# Side-chain edits in a minibinder against a bacterial DUF4180 domain-containing protein

The starting design is a helical minibinder of 74 residues with no well-defined position on its target, a bacterial DUF4180 domain-containing protein. All structures and binding outcomes here come from computation, not measurement.

Target sequence: MDRFDEIAGETVLFAAADGSPIAGPTDVADLIGEAFSREARTIVLPVARLDPRFLVLSSRIAGEVIQKFTNYGFRVVILGDVSTAAAGSEPLQAFIRESNRGEGLWFLDDEAGLRARLER

Starting binder sequence: MSEREEVKEALRRLVESGKYDLAFVALAFYFFGSDDPEEFEDFAYEVLGEEKRELIEELYERYKEFVEAIKAEQ

Folding the sequences together gives this model.
Amino acid sequence: MDRFDEIAGETVLFAAADGSPIAGPTDVADLIGEAFSREARTIVLPVARLDPRFLVLSSRIAGEVIQKFTNYGFRVVILGDVSTAAAGSEPLQAFIRESNRGEGLWFLDDEAGLRARLER
Amino acid sequence: MSEREEVKEALRRLVESGKYDLAFVALAFYFFGSDDPEEFEDFAYEVLGEEKRELIEELYERYKEFVEAIKAEQ
Repeated sequence: MDRFDEIAGETVLFAAADGSPIAGPTDVADLIGEAFSREARTIVLPVARLDPRFLVLSSRIAGEVIQKFTNYGFRVVILGDVSTAAAGSEPLQAFIRESNRGEGLWFLDDEAGLRARLER
Repeated sequence: MSEREEVKEALRRLVESGKYDLAFVALAFYFFGSDDPEEFEDFAYEVLGEEKRELIEELYERYKEFVEAIKAEQ
């Protein structure tokens, strides 16, 4: 079940870890609607919810999904362990590193790390 | 609405609301994998106009650094 939390004065939507894999922008329409209805500014996607090819950059899945959220003004957080996928892909490693330097897309290990990042 | 038009509208909204990091993400993901990084800059000028030159140049410098960082890892 999707969950909302207040962290550092903003509403954060945590997508449920169980459910249909997110494999494209049409798969996130309901999350976007929920985020709007409760004025969330950040949407968290657990790694377990992602299609297996999501982190394969040549698939374009991550780009299309993240762009959909970004087009509506949401920060996106990929939450969980991506180290196995990153170890096999130098482009993904660089992508994660560069994304984490900004404010629009973060790859973070766990909720404690997210809370710490938002509270900075 | 086509993907291109959707990104144009998103870019306008994000810039108007001062969400420049999100504007960067929207543009970078749209152009990631392009053979010609100047397409990023051309698109930004098409949508935002010359009056936004300073912002566009800042976003484009970030994009070039982003692309170079990824290529250096390959």

Every edit is to the binder. Each variant is made from and compared with the reference, meaning the best design so far, which at first is the starting design.

1. Isoleucine goes in place of Ala10 and leucine in place of Arg13, both in helix 1. The predicted effect is negative. The helix becomes more hydrophobic and loses a positive charge, but neither design docks reliably, so there are no contacts to explain the decline.

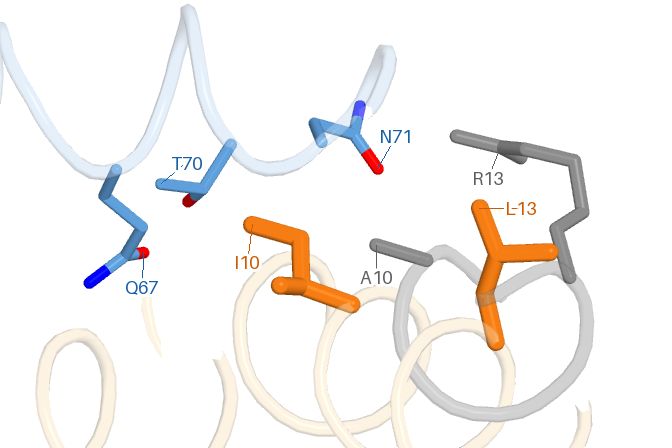
The Ile10 and Leu13 edits, with old side chains gray, new ones orange, and target Gln67, Thr70 and Asn71 blue. These views use one predicted model apiece and draw its polar contacts as dashes; the description keeps to bonds found in a majority of the models.

2. With isoleucine in place of Glu6 in helix 1 and threonine in place of Tyr30 in helix 2, computed binding goes down. The binder still has no settled position. Both new residues are β-branched, which may cost some helix stability.

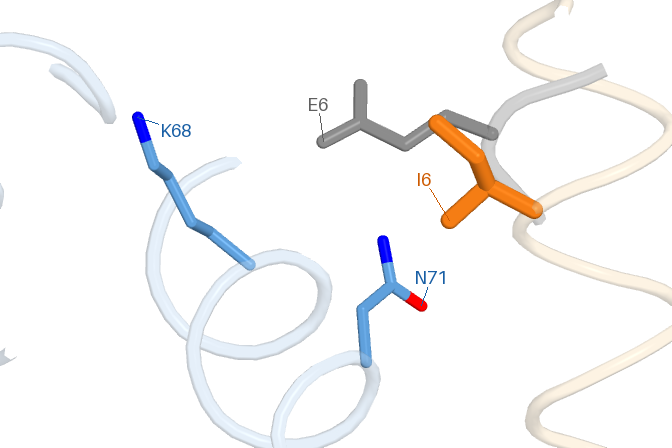
Isoleucine in place of Glu6, with target Lys68 and Asn71.

3. Lysine in place of Leu14 in helix 1, together with tryptophan in place of Glu73 in helix 4, is predicted to be deleterious. Placement is uncertain before and after, leaving the cause open. The starting design remains the reference.

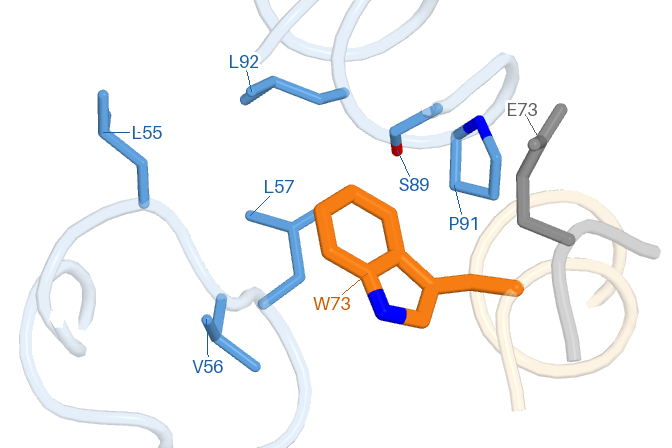
Tryptophan in place of Glu73, with the old binder overlaid on the new pose near target Leu57, Pro91 and Leu92.

4. Arginine goes in place of both Lys19, in the loop before helix 2, and Glu65, in helix 4. The pair is expected to enhance affinity. The binder now takes a defined position, with Arg19 hydrogen-bonding to the backbone of target Gly73. Arginine's reach and multiple donors plausibly suit that loop. Binder Arg65 has no consistent partner, although removing a negative charge could help near the target's glutamates. Neither edit can be credited alone, and both enter the new reference.

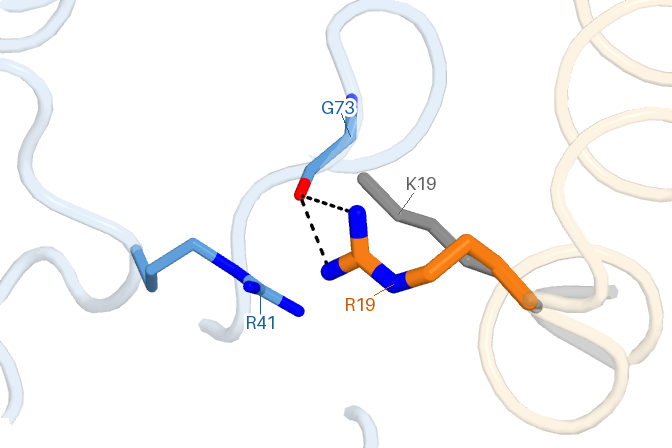
Arginine in place of Lys19, with target Arg41 and Gly73.

5. This variant has glutamine in place of both Ala26 in helix 2 and Glu73 in helix 4. Computed binding goes down sharply. In the reference, Ala26 grazes target Gln67, Thr70 and Asn71. Binder Glu73 lies against target Ala94 and the like-charged Glu90, and forms a salt bridge with Arg97. The variant no longer docks reliably, perhaps through crowding at 26, loss of the bridge, or both.

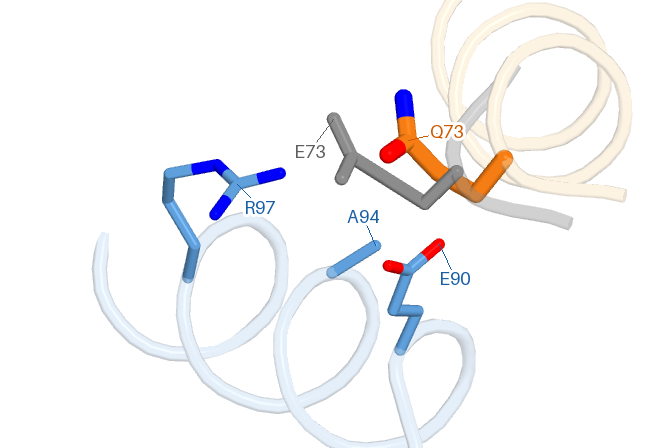
Glutamine in place of Glu73, overlaid on the reference pose with target Glu90, Ala94 and Arg97.

6. Tyrosine in place of Leu22 in helix 2 and aspartate in place of Glu73 are expected to reduce affinity. Leu22 rests on target Thr70, Gly73, Phe74 and Gly104, whereas the variant's placement is uncertain. A larger ring with a hydroxyl may fit that patch poorly, and the shorter acid may fall short of target Arg97.

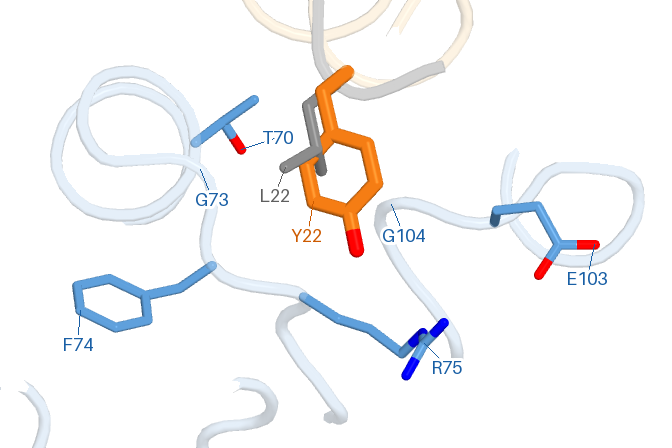
Tyrosine in place of Leu22, with target Thr70, Gly73, Phe74 and Gly104.

7. For isoleucine in place of Val7 in helix 1 and serine in place of Tyr30, the predicted effect is strongly negative. Val7 only brushes target Gln67 and Asn71, while Tyr30 leans on Gln67. The defined binding mode disappears. Losing the ring's broad surface is a plausible cause, though the extra bulk at 7 could contribute.

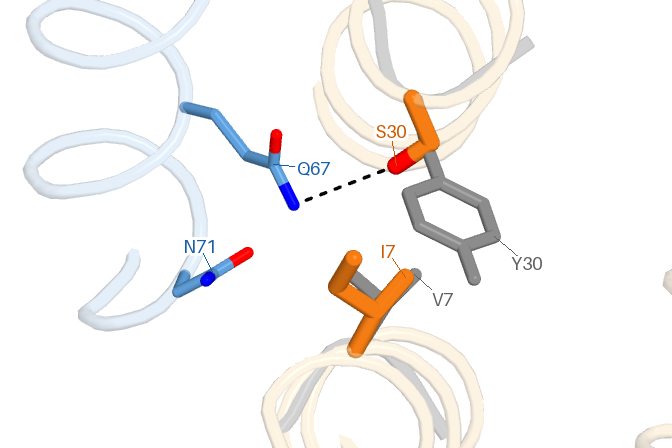
The Ile7 and Ser30 edits, with target Gln67 and Asn71.

8. Leucine in place of Asp21 in helix 2, with asparagine in place of Phe66 in helix 4, is predicted to be highly deleterious. Asp21 hydrogen-bonds to the backbone of target Glu103, and Phe66 lies against target Phe95 and Glu98. Leucine's side chain cannot make that bond and asparagine offers little nonpolar surface, so either might explain why the variant finds no clear position.

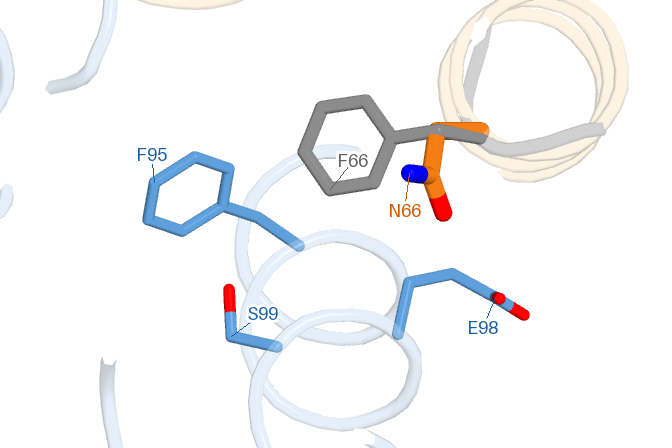
Asparagine in place of Phe66, overlaid on the reference pose with target Phe95, Glu98 and Ser99.

9. Arginine in place of Lys52, in a binder loop, is predicted to be neutral. Neither side chain engages the target consistently, and the charge is conserved. The edit is not kept.

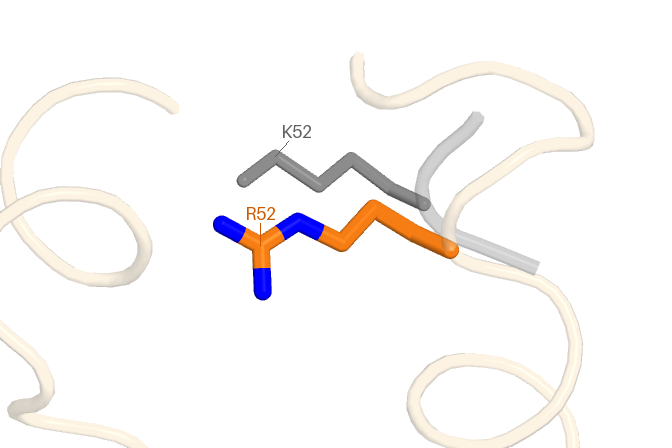
Arginine in place of Lys52, with no target residue near enough to show.

10. Lysine in place of Ala10 is expected to reduce affinity greatly. The alanine methyl sits against target Asn71, and with lysine the binder cannot be placed with confidence. As this is the only edit, it suggests that the spot has little tolerance for a long, charged side chain.

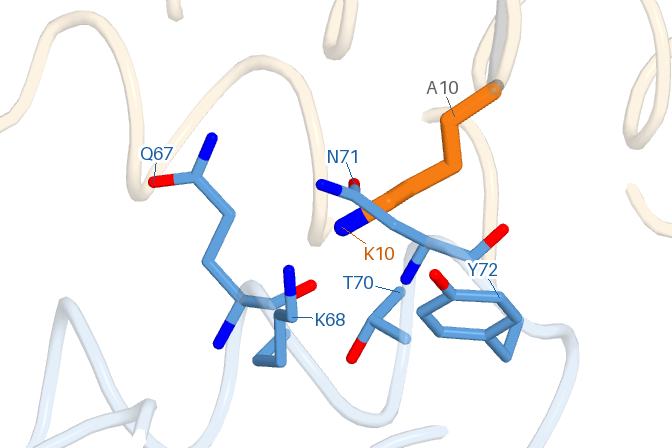
Lysine in place of Ala10, overlaid on the reference pose with target Lys68, Asn71 and Tyr72.

11. With phenylalanine in place of Ala26, computed binding goes down steeply. Even alanine reaches the target helix at Gln67, Thr70 and Asn71. A rigid ring probably holds the two helices apart, which would account for the loss of a defined interface.

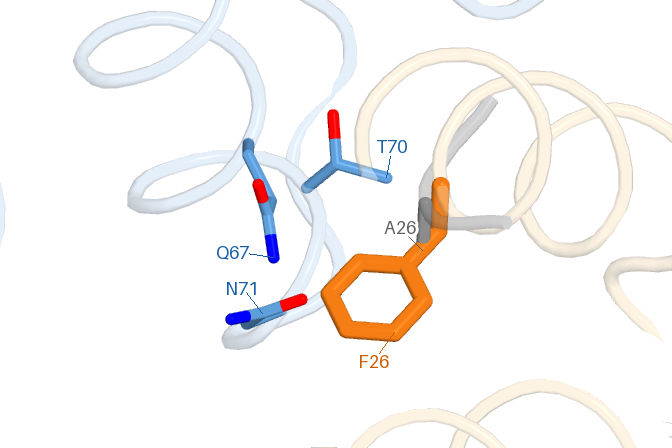
Phenylalanine in place of Ala26, overlaid on the reference pose with target Gln67, Thr70 and Asn71.

12. Leucine goes in place of both Ala26 and Phe66, and the predicted effect is negative. The binder stays docked, but Leu26 touches only target Thr70, and Leu66 keeps target Phe95 while losing Glu98. Elsewhere, binder Phe29 and Phe32 pick up target Ala62 and Leu57, and binder Arg62 forms a salt bridge with target Glu98. In exchange, binder Leu22, Ala69 and Ile70 leave target Phe74, Glu98 and Ala94, respectively. The interface seems to shift into a poorer fit, and variant 4 remains the reference.

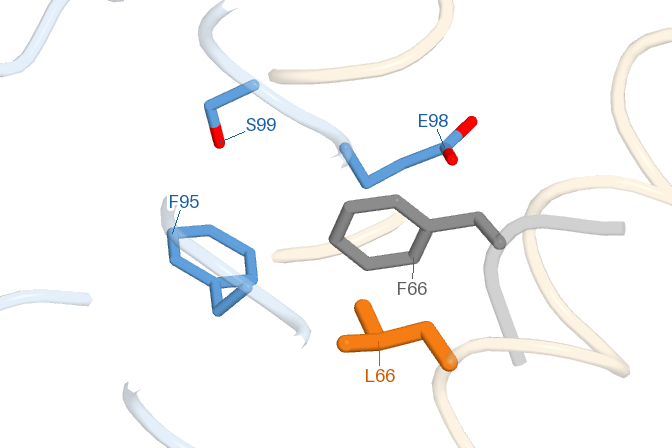
Leucine in place of Phe66, with target Phe95, Glu98 and Ser99.

13. Valine in place of Phe29, in helix 2, is predicted to be strongly beneficial. The ring contacts target Gly63, Ile66, Phe95 and Leu105, whereas valine meets just Gly63 and Gln67. Other binder residues gain, however: Val7 settles against target Gln67, Val25 reaches target Leu105, and the Ala26 backbone hydrogen-bonds to target Gln67. Despite its own contacts, the ring may have been propping the interface open. This variant becomes the reference.

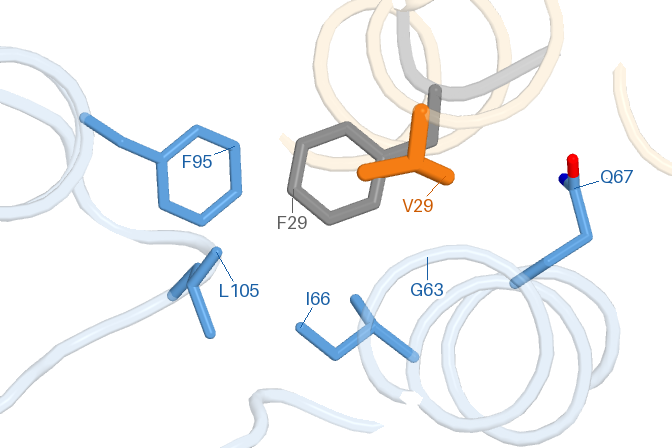
Valine in place of Phe29, with target Gly63, Ile66, Gln67, Phe95 and Leu105.

14. With threonine in place of Ala26 and methionine in place of Val29, computed binding goes up. Where Ala26 offers a backbone bond to target Gln67 and packing on Thr70, Thr26 hydrogen-bonds to target Thr70 and to both the side chain and backbone of Asn71. Met29 keeps target Gly63 and Gln67 and recovers Ile66 and Phe95, perhaps because a flexible chain fits where a ring is awkward. Binder Glu3 also gains a hydrogen bond to target Gln67. The edits' shares cannot be separated, and both are carried into the new reference.

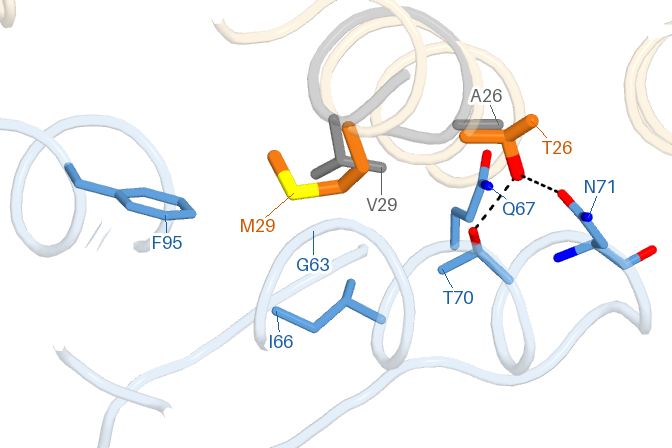
The Thr26 and Met29 edits, with target Gly63, Ile66, Gln67, Thr70, Asn71 and Phe95.

15. Phenylalanine goes in place of Ala10 and isoleucine in place of Met29. The predicted effect is strongly negative. Reliable docking is lost, so neither Ala10's contact with target Asn71 nor Met29's reach to target Ile66 and Phe95 has a clear counterpart. Crowding at 10 would agree with the lysine result, but isoleucine's shorter, branched shape may also matter.

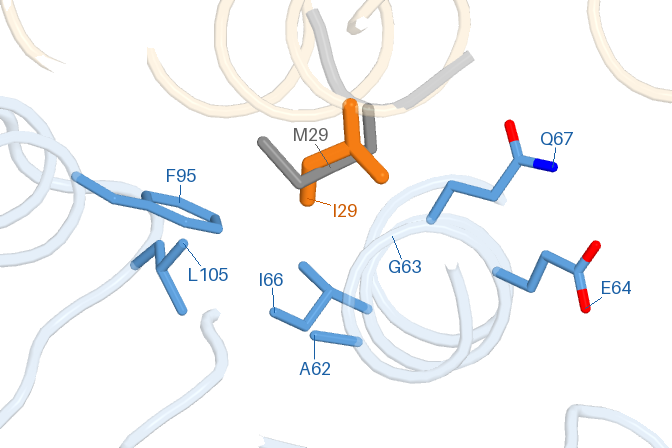
Isoleucine in place of Met29, overlaid on the reference pose with target Gly63, Ile66, Gln67 and Phe95.

16. Serine in place of Asp21 and alanine in place of Val25, both in helix 2, are expected to reduce affinity substantially. In the reference, Asp21 bonds to the target Glu103 backbone, and Val25 nestles against target Thr70, Gly104 and Leu105. Shortening both probably loosens the hold on this region, and the variant has no settled placement.

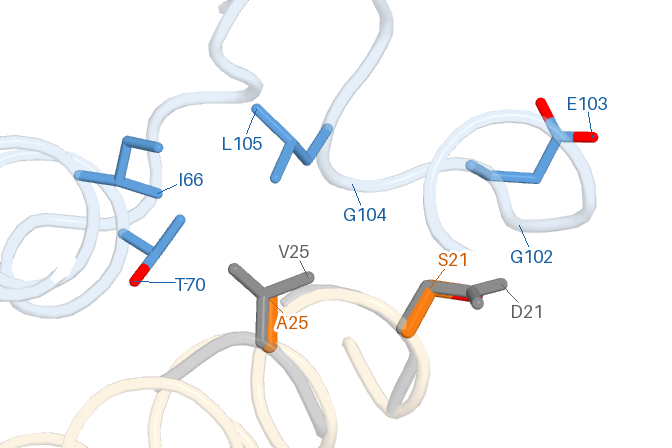
The Ser21 and Ala25 edits, overlaid on the reference pose with target Thr70, Glu103, Gly104 and Leu105.

17. Histidine in place of Asp21 is predicted to be severely deleterious. The binder still docks, but His21 lies against target Arg101 and Gly102 instead of bonding to the Glu103 backbone. Binder Thr26 also loses its hydrogen bonds to target Asn71. This single edit suggests that aspartate, a compact hydrogen-bond acceptor, helps align helix 2 well beyond its own contact.

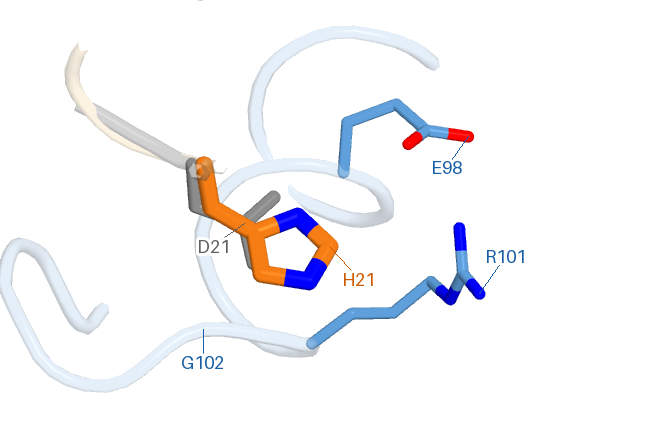
Histidine in place of Asp21, with the old binder overlaid on the new pose near target Glu98, Arg101 and Gly102.

18. With phenylalanine in place of Leu22 and isoleucine in place of Val25, computed binding goes down. Phe22 keeps leucine's partners and adds target Arg75, but Ile25 retains only target Thr70, losing Gly104 and Leu105. Extra bulk at either position may lift this part of the helix away.

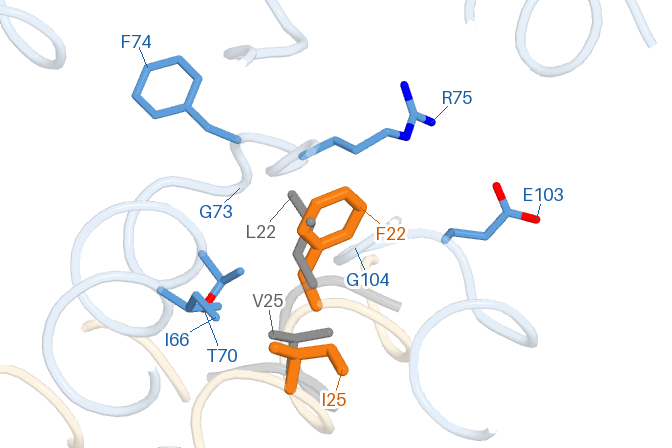
The Phe22 and Ile25 edits, with target Thr70, Phe74, Arg75 and Gly104.

19. Methionine in place of Glu6 leaves computed binding about unchanged. A salt bridge to target Lys68 disappears, and methionine finds no lasting partner. The bridge apparently contributes little, as is common for ion pairs exposed to water. The edit is not kept.

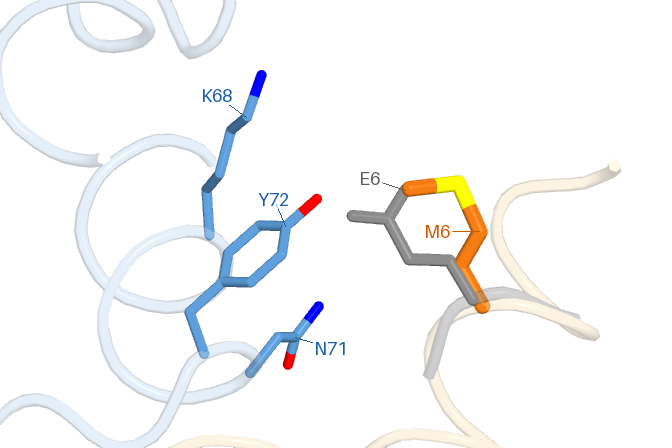
Methionine in place of Glu6, with target Lys68, Asn71 and Tyr72.

The best design overall is variant 14, which differs from the start by Arg19, Thr26, Met29 and Arg65. Its predicted binding is far better, and its interface is modelled with confidence.

Final binder sequence: MSEREEVKEALRRLVESGRYDLAFVTLAMYFFGSDDPEEFEDFAYEVLGEEKRELIEELYERYKRFVEAIKAEQ

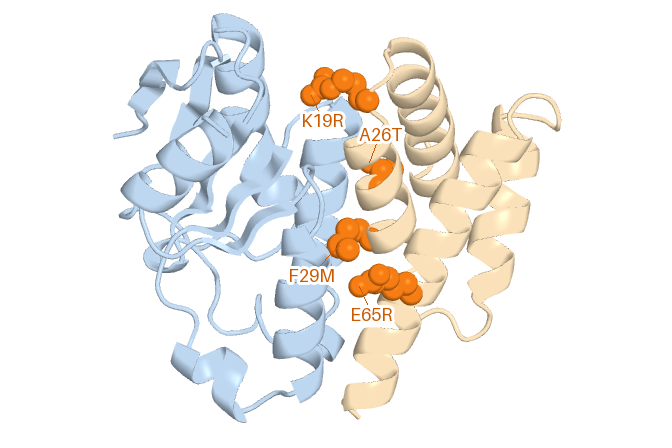
The final complex, with the target pale blue, the binder pale orange and side chains that differ from the start as orange spheres.

Against this target, the predictions favor a binder whose helix 2 lies close to the target helix from Gly63 to Asn71 and the neighbouring stretch from Glu103 to Leu105. On the binder, that means aspartate at 21 to bond to the target backbone, moderate aliphatic side chains at 22 and 25, and a small hydrogen-bonding threonine at 26 paired with a flexible methionine at 29.

Around this core, they favor alanine at binder position 10 and the arginines at 19 and 65, of which Arg19 bonds to the target backbone. Binder Tyr30 against target Gln67, Phe66 against target Phe95, and Glu73 in helix 4 also look worth keeping, though each is changed only alongside another edit.

The things to avoid are large side chains at binder positions 10 and 26, phenylalanine at 29, enlarging 22 and 25 together, and replacing Asp21. Close fit and hydrogen bonds to the target backbone appear to matter more for predicted affinity than added hydrophobic bulk or the salt bridge to target Lys68.